# Reshaping a minibinder against a Bacteroidota histidine kinase

The starting design is a 63-residue minibinder with three helices. It lays its second helix across the beta strands of its target, a HAMP domain-containing histidine kinase from Bacteroidota, in what may be one domain of the full protein.

Target sequence: MQIQQITSTLFPPKNPTLHTIVNELIHDAAALAVHNRNFVINNIPADLRIEANGTIVTSVLSKLFNTVFRHTQNSGILISAKVYGMVVLVQVKSNGQISPALPEDLGHASQKARTTGGVVEVVHYENKEASVAYCFLNVAAVA

Starting binder: MSEAFKKIIKELEKIYNGEDDENFEYKEEFTPEEIRLFLKYLTKFILNGDLEALRKIIEIFFQ

Folding the sequences together gives this model.
Amino acid sequence: MQIQQITSTLFPPKNPTLHTIVNELIHDAAALAVHNRNFVINNIPADLRIEANGTIVTSVLSKLFNTVFRHTQNSGILISAKVYGMVVLVQVKSNGQISPALPEDLGHASQKARTTGGVVEVVHYENKEASVAYCFLNVAAVA
Amino acid sequence: MSEAFKKIIKELEKIYNGEDDENFEYKEEFTPEEIRLFLKYLTKFILNGDLEALRKIIEIFFQ
Repeated sequence: MQIQQITSTLFPPKNPTLHTIVNELIHDAAALAVHNRNFVINNIPADLRIEANGTIVTSVLSKLFNTVFRHTQNSGILISAKVYGMVVLVQVKSNGQISPALPEDLGHASQKARTTGGVVEVVHYENKEASVAYCFLNVAAVA
Repeated sequence: MSEAFKKIIKELEKIYNGEDDENFEYKEEFTPEEIRLFLKYLTKFILNGDLEALRKIIEIFFQ
């Protein structure tokens, strides 16, 4: 067990799946989601691999999830992805009480996404529903 | 530009014009800002059916 843990720390798997990244982020934010009485479902396709910089994608998703989880209460939160060639579109949908500050606080996630060539957008926002998306090019950073 | 990106552009052109036009000229290179705007409008089109977003995408790909 210690050898596997040490090896995984020193030599992380290349091209992680997005599903694994999202599971880890949900686990890391679990206390926040539970505090606000949210239930989170990871509906990311299990075989979607991240060819882009996984650290950067993880950083943007971490900010996005924490912002949405903090601003949503008593909600089902569904995380899904659509793939169009090299374009990956991650959608976070909630159907509960949503803070009016959510669009403003997404500005920080949007700023981080821009530094990595992606975008974060509020796609749908109403009293009891919100849909936020992170869209990026899933290509290796070459040269 | 990858073949996948060209495929997306071709499908969007069909939706916009209503036909497959093999003489349709594609922009070969994009600035980082153009790519960002493309992703922004693509997201709005796919998730909301925003036809104005589709029009903006077409404008990005014409010179």

On that helix, the binder's Leu39 nestles among the target's Val87, Val119, Cys135, Phe136 and Leu137. Farther along, Thr43, Ile46 and Leu47 cover the target's Leu89, and Lys44 forms a salt bridge with its Glu121. The first helix leans on the target around Tyr84 and Met86. Throughout, residues numbered above 63 are the target's and the rest are the binder's.

Every structure here is computed, and every verdict on binding comes from a prediction of the interface rather than a measurement. Each step mutates the best design so far, the incumbent, and is compared with it.

## Step 1: F5M/F38A/K40M

The binder's Phe5 rests on the target's Met86, Phe38 grazes Val87, and Lys40 lies against Glu121. With all three replaced, predicted binding is far weaker, and the starting design stays.

The variant has no reliable pose. Shrinking Phe38 may hollow out the binder, and methionine cannot offer Glu121 a positive charge, but the effects can't be separated.

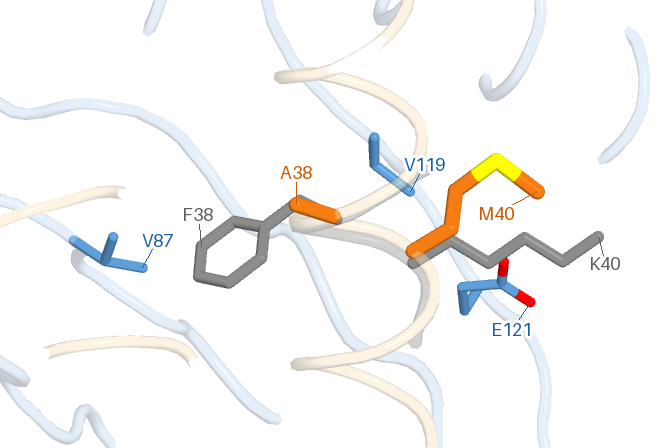
K40M and F38A near the target's Val87, Val119 and Glu121, with old side chains in gray, new ones in orange and target residues in blue. Throughout, dashed lines are the polar contacts of just the one model drawn; the text follows the consensus of the predictions, so the two can differ.

## Step 2: M1H/F5L/L42F

Met1 has no lasting contact with the target, Phe5 touches Met86, and Leu42 sits on Val87. Predicted binding comes out stronger, making this the new incumbent.

Phe42 reaches the target's Tyr84 as well as Val87, while His1 and Leu5 make no steady contact. The first helix also shifts its hold: Ile9 replaces Ile8 against Tyr84, and Glu13 meets Met86. A larger aromatic side chain plausibly suits this hydrophobic patch, though it shares the credit with the other mutations.

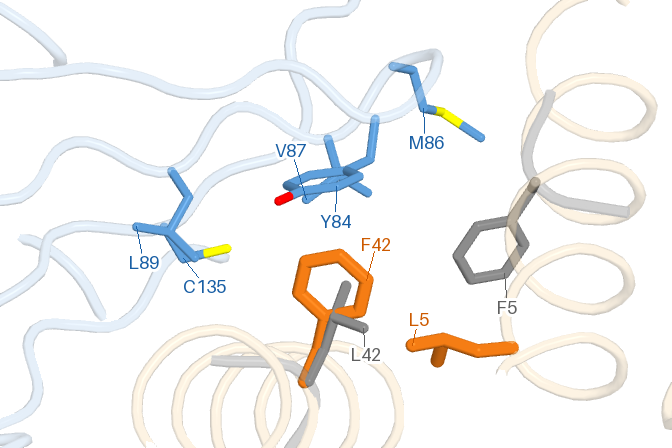
L42F and F5L beside the target's Tyr84, Met86, Val87 and Leu89.

## Step 3: E13I/E33D/F42R

Glu13 hydrogen-bonds to the backbone of the target's Met86, Glu33 forms a salt bridge with Arg114, and Phe42 covers Tyr84 and Val87. The mutations leave predicted binding much weaker, and none is kept.

No dependable pose emerges. The likeliest culprit is Arg42, which would put a charge on a greasy surface, though the shorter Asp33 might also struggle to reach Arg114.

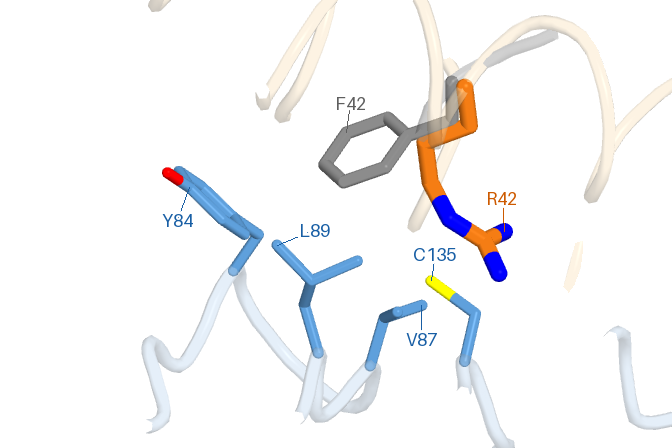
F42R with the target's Tyr84, Val87, Leu89 and Cys135.

## Step 4: E13Q/F38W/K40L

Here the mutations replace Glu13 at the target's Met86, Phe38 at the fringe of Val87, and Lys40 next to Glu121. Predicted binding is weaker, so the incumbent holds.

Trp38 settles on Val87 and Leu40 touches Val119 and Glu121, but Gln13 loses Met86. Elsewhere Ala4 and Ile8 gain contacts, while Ile9 leaves Tyr84 and Tyr16 leaves Val139. The bulky tryptophan may disturb the first helix, or Glu121 may miss the lysine's charge.

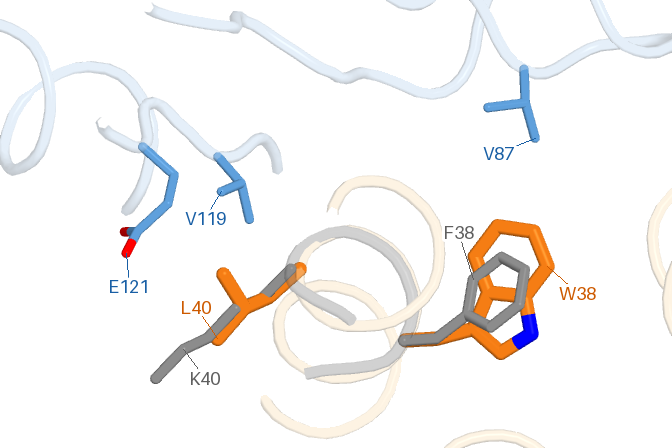
K40L and F38W near the target's Val87, Val119 and Glu121.

## Step 5: E13L/F42L/L51V

This step changes Glu13, which contacts Met86, returns Phe42 on Tyr84 and Val87 to leucine, and trims Leu51, which has no steady target partner. Predicted binding is about the same, and the incumbent stays.

Leu13 lets go of Met86 and Leu42 keeps only Val87. New contacts may compensate: His1 with Val139, Ala4 with Met86, and Leu47 with Lys82. Apparently neither the ring at 42 nor Glu13's hydrogen bond is indispensable.

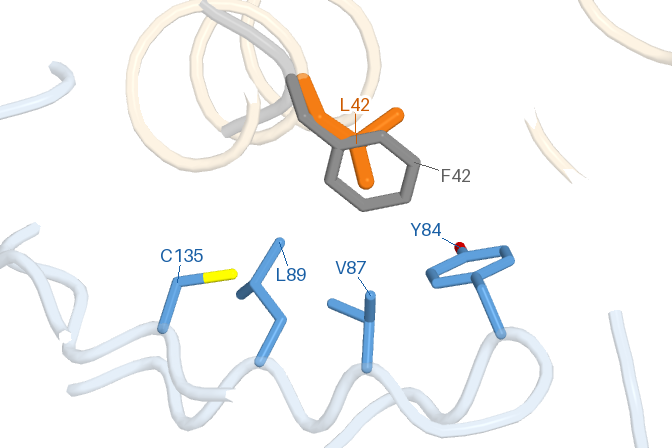
F42L against the target's Tyr84, Val87, Leu89 and Cys135.

## Step 6: E13Q/F42R/N48R

Alongside Glu13 on Met86 and Phe42 on Tyr84 and Val87, this step replaces Asn48, which hydrogen-bonds to the backbone of the target's Val123. The result is far weaker predicted binding, and the variant is dropped.

Its placement on the target is uncertain. Both variants carrying Arg42 fare this way, with different companions, which strengthens the inference that this position needs a nonpolar side chain.

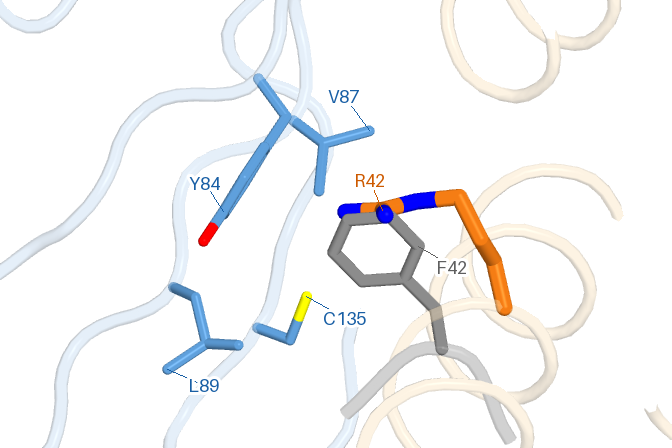
F42R near the target's Tyr84, Val87 and Leu89, with the variant laid onto the earlier design's pose.

## Step 7: E11R

Glu11, on the binder's first helix, makes no regular contact with the target. Reversing its charge gives stronger predicted binding and a new incumbent.

Arg11 has no steady target contact either, and the only gain is Leu47 touching the target's Lys82. This mutation stands alone and earns the credit, but the contacts don't explain why it helps.

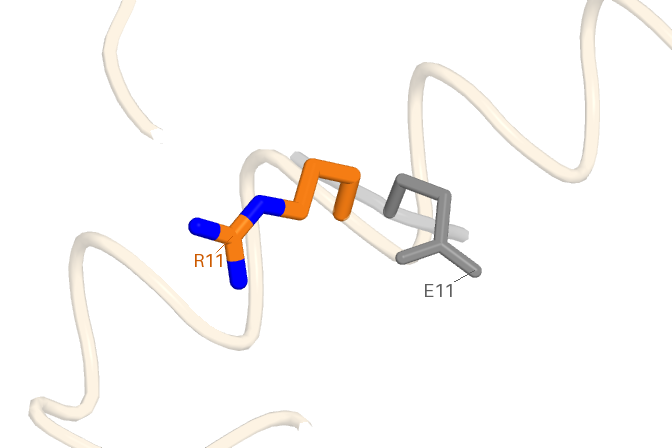
E11R, with no target residue close enough to draw.

## Step 8: A4S/E13A/N48G

Ala4 has no stable target partner, while Glu13 and Asn48 hydrogen-bond to the backbone at Met86 and Val123, respectively. Predicted binding is stronger again, and all three mutations carry forward.

Both hydrogen bonds disappear, and Gly48 only brushes Val123. Ser4 now rests on Met86, Ile8 regains Tyr84, and Phe42 extends to Leu89, while Ile9 and Leu12 give up contacts. The binder may be settling into a better hydrophobic fit, though no single mutation can claim the gain.

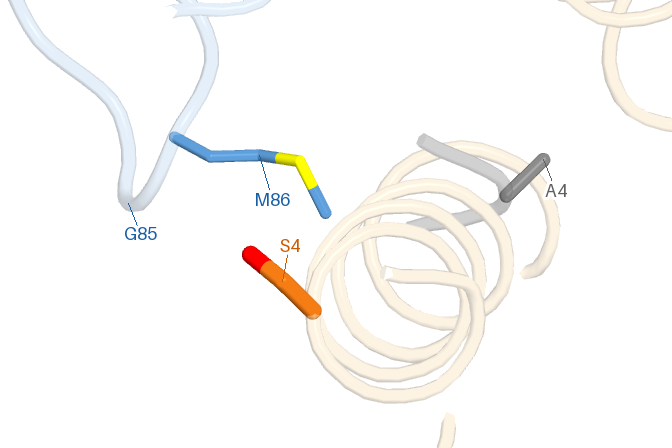
A4S beside the target's Gly85 and Met86, with the old binder laid onto the new pose.

## Step 9: I8M/R36H/K40Q

Ile8 lies on the target's Tyr84 and Val87, Arg36 against Arg114, and Lys40 against Glu121. Predicted binding becomes much weaker, and the incumbent is unchanged.

Locally, the variant looks attractive. Met8 keeps the old contacts, His36 hydrogen-bonds to Arg114 and the Gly118 backbone, and Gln40 touches Val119 and Glu121. However, Phe42 loses Leu89 and Leu47 loses Lys82. The new hydrogen bonds may come at the expense of packing farther along the helix, and the charge at 40 is gone too.

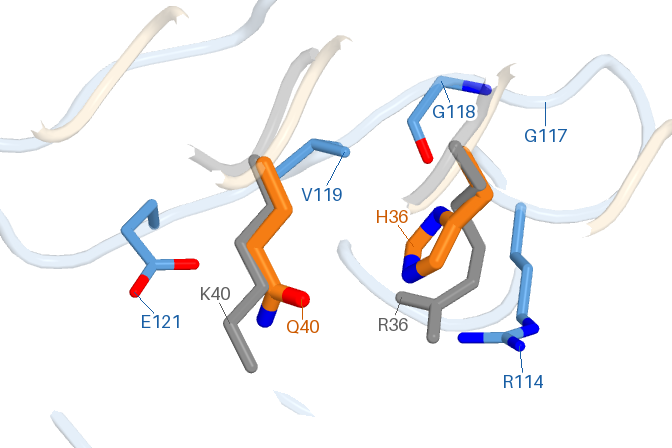
R36H and K40Q among the target's Arg114, Gly118, Val119 and Glu121.

## Step 10: K10R/E19K/I46V

Lys10 and Glu19 have no consistent target contacts, whereas Ile46 touches Tyr84. There is little change in predicted binding, so the mutations are set aside.

Arg10 and Lys19 remain unengaged, and Val46 meets both Tyr84 and Leu89. Valine is also branched and nonpolar, which probably lets it do the same job.

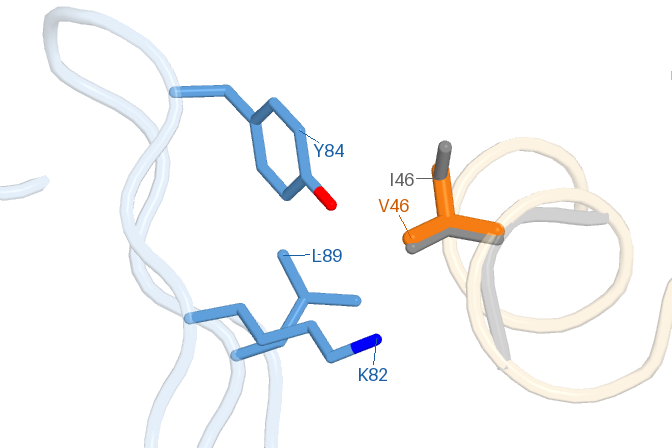
I46V with the target's Lys82, Tyr84 and Leu89.

## Step 11: L39T/K40A/L47S

Leu39 fills the patch around the target's Val87, Val119 and Leu137. Lys40 adjoins Glu121, and Leu47 spans Lys82, Leu89, Gln91 and Val123. Predicted binding is far weaker with these replaced, and the incumbent remains.

The model finds no convincing pose. Swapping both leucines for small polar residues probably strips the helix of its main hydrophobic anchors, although each mutation's share is unknown.

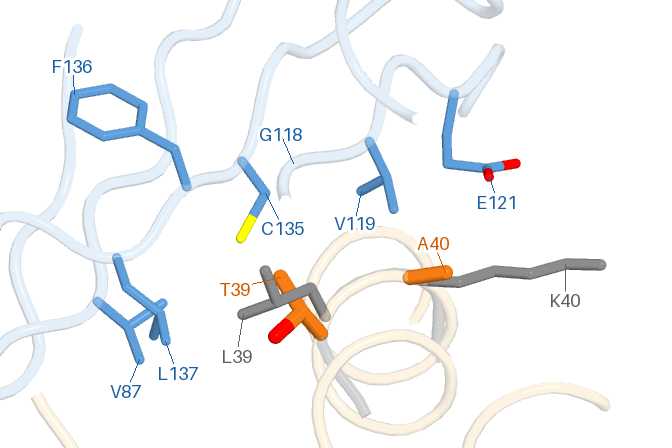
L39T and K40A near the target's Val87, Val119, Glu121 and Leu137, with the variant laid onto the earlier design's pose.

## Step 12: S4M/I46K/L47V

Ser4 touches the target's Met86, Ile46 touches Tyr84, and Leu47 reaches from Lys82 to Val123. This combination yields weaker predicted binding and is not kept.

Met4 and Lys46 retain their partners. Val47 holds Leu89 and Val123, and its backbone hydrogen-bonds to Tyr125, but it loses Lys82 and Gln91. Its shorter reach may be the cost, as may the new charge at 46.

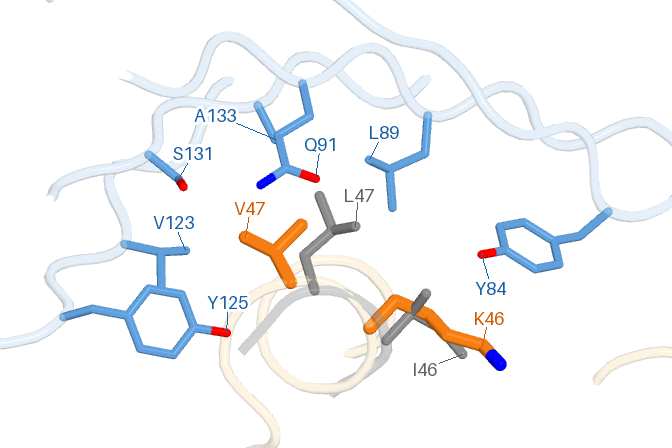
L47V and I46K near the target's Tyr84, Leu89, Gln91, Val123 and Tyr125.

## Step 13: L51R

Leu51 sits on the third helix without a lasting target contact. With arginine there, predicted binding is essentially unchanged, and the incumbent stays.

Arg51 finds no partner on the target either, which probably explains why so different a side chain is tolerated.

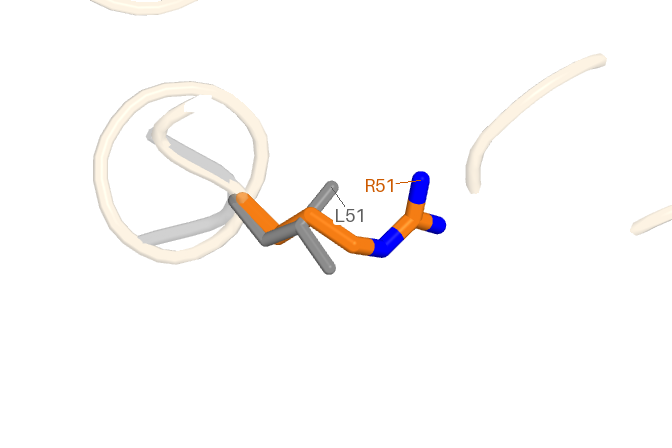
L51R, with no target residue near enough to show.

## Step 14: S2I/K44L/I46V

Ser2 makes no steady target contact, Lys44 forms the salt bridge with Glu121, and Ile46 rests on Tyr84. Predicted binding stays about level, and nothing carries forward.

Ile2 is unengaged and Val46 keeps Tyr84. Leu44 only skims Glu121, Val122 and Val123, and Ile35 slips off Leu137. The salt bridge seems dispensable, perhaps because water competes for both charges.

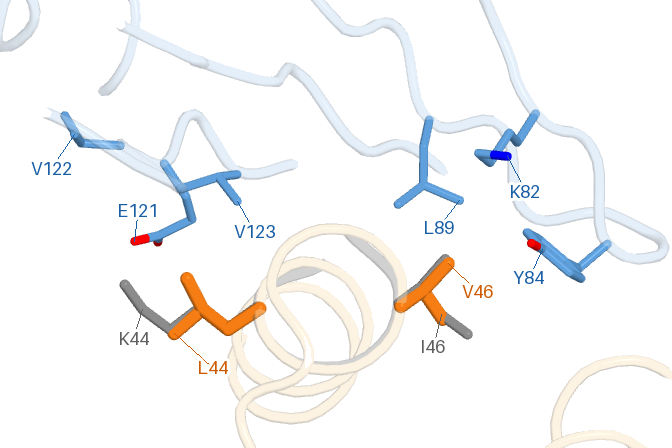
I46V and K44L beside the target's Tyr84, Leu89, Glu121 and Val123.

## Step 15: E25K/K44L/F62I

Glu25 and Phe62 lie in binder loops with no regular target contact, while Lys44 pairs with Glu121. Together the mutations make predicted binding stronger, and the variant becomes the incumbent.

Lys25 and Ile62 stay off the interface, and Leu44 again only grazes the target from Glu121 to Val123. The contacts offer no explanation. Since K44L also appears in the neutral step 14, the loop mutations may contribute indirectly.

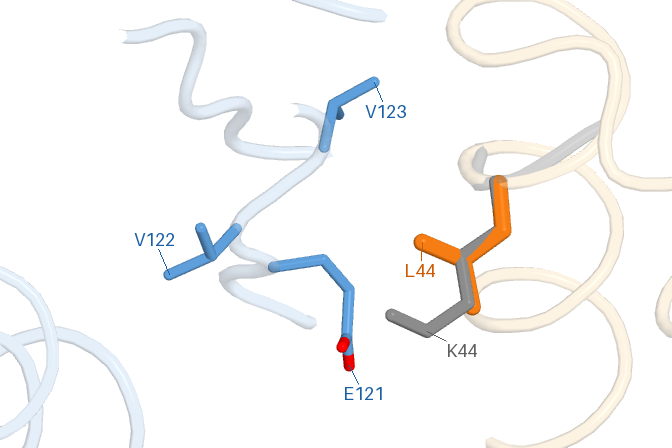
K44L next to the target's Glu121, Val122 and Val123.

## Step 16: I46V

Ile46, which lies against the target's Tyr84, is now shortened on its own. Predicted binding hardly moves, so isoleucine stays.

Val46 touches Tyr84 and Leu89. In agreement with steps 10 and 14, the position appears indifferent to losing one carbon.

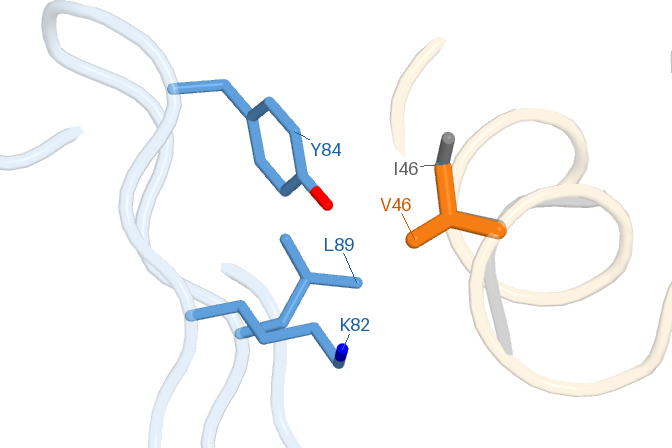
I46V near the target's Lys82, Tyr84 and Leu89.

## Step 17: F38L/L39H/L44G

Phe38 lightly touches the target's Val87, Leu39 occupies the hydrophobic patch beside it, and Leu44 skims Glu121 through Val123. Predicted binding turns out far weaker, leaving the incumbent in place.

No trustworthy pose is found. As in step 11, a polar residue at 39 is a likely cause. Glycine could also loosen the helix, and Leu38 may support the fold less well.

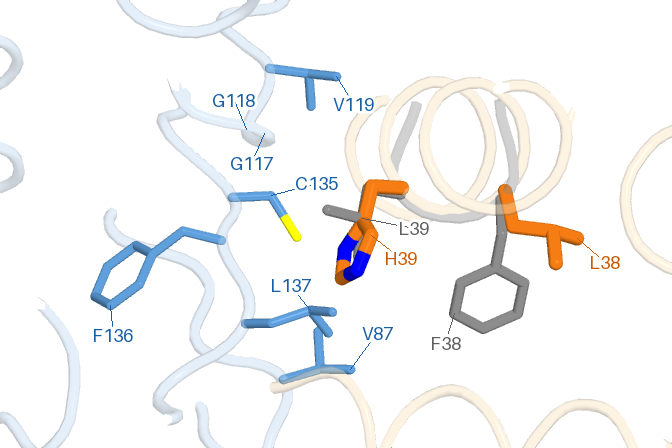
L39H and F38L near the target's Val87, Val119, Cys135 and Leu137, with the variant laid onto the earlier design's pose.

## Step 18: I58V

Ile58 belongs to the third helix and has no steady target partner. Changing it to valine makes no real difference to predicted binding, and the incumbent stands.

Val58 also stays off the interface, and the fold presumably absorbs the small trim.

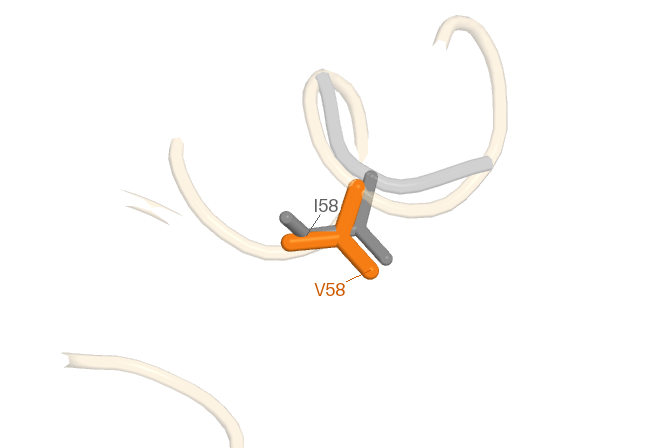
I58V, with no target residue within drawing range.

## The resulting design

The best design overall comes from step 15 and carries M1H/A4S/F5L/E11R/E13A/E25K/L42F/K44L/N48G/F62I.

Final binder: HSESLKKIIKRLAKIYNGEDDENFKYKEEFTPEEIRLFLKYFTLFILGGDLEALRKIIEIFIQ

Its predicted binding is far stronger than the starting design's, and its interface is modelled with confidence. The second helix still dominates. At the binder's N-terminus, His1 touches the target's Met86 and Val139, and Ser4 hydrogen-bonds to the Met86 backbone.

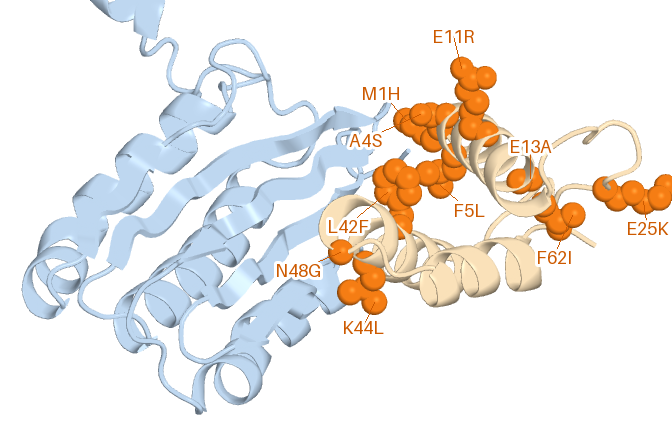
The final complex, with the target in pale blue, the binder in pale orange, and side chains that differ from the start as orange spheres.

## What this target wants from a binder

The predictions favor a helix that lays a nonpolar stripe across the target's strands. Leucine at binder position 39 fills the patch around Val87, Val119 and Leu137, and leucine at 47 spans Lys82, Leu89, Gln91 and Val123. Between them, position 42 suits phenylalanine or leucine, and 46 accepts isoleucine or valine. Ile8, Ile35 and Thr43 round out the packing, with Ser4 at the Met86 loop.

They also lean toward keeping Phe38 and Lys40. Every variant that replaces either has weaker predicted binding, although neither is changed alone. Arginine is favored over glutamate at 11, for reasons the contacts don't reveal.

The changes to avoid, on these predictions, are a charge at 42, polar residues at 39 and shorter side chains at 47, all seen only alongside other mutations. The hydrogen bonds from 13 and 48 and the salt bridge from 44 appear expendable, and new polar contacts seem a poor trade if they disturb the hydrophobic stripe.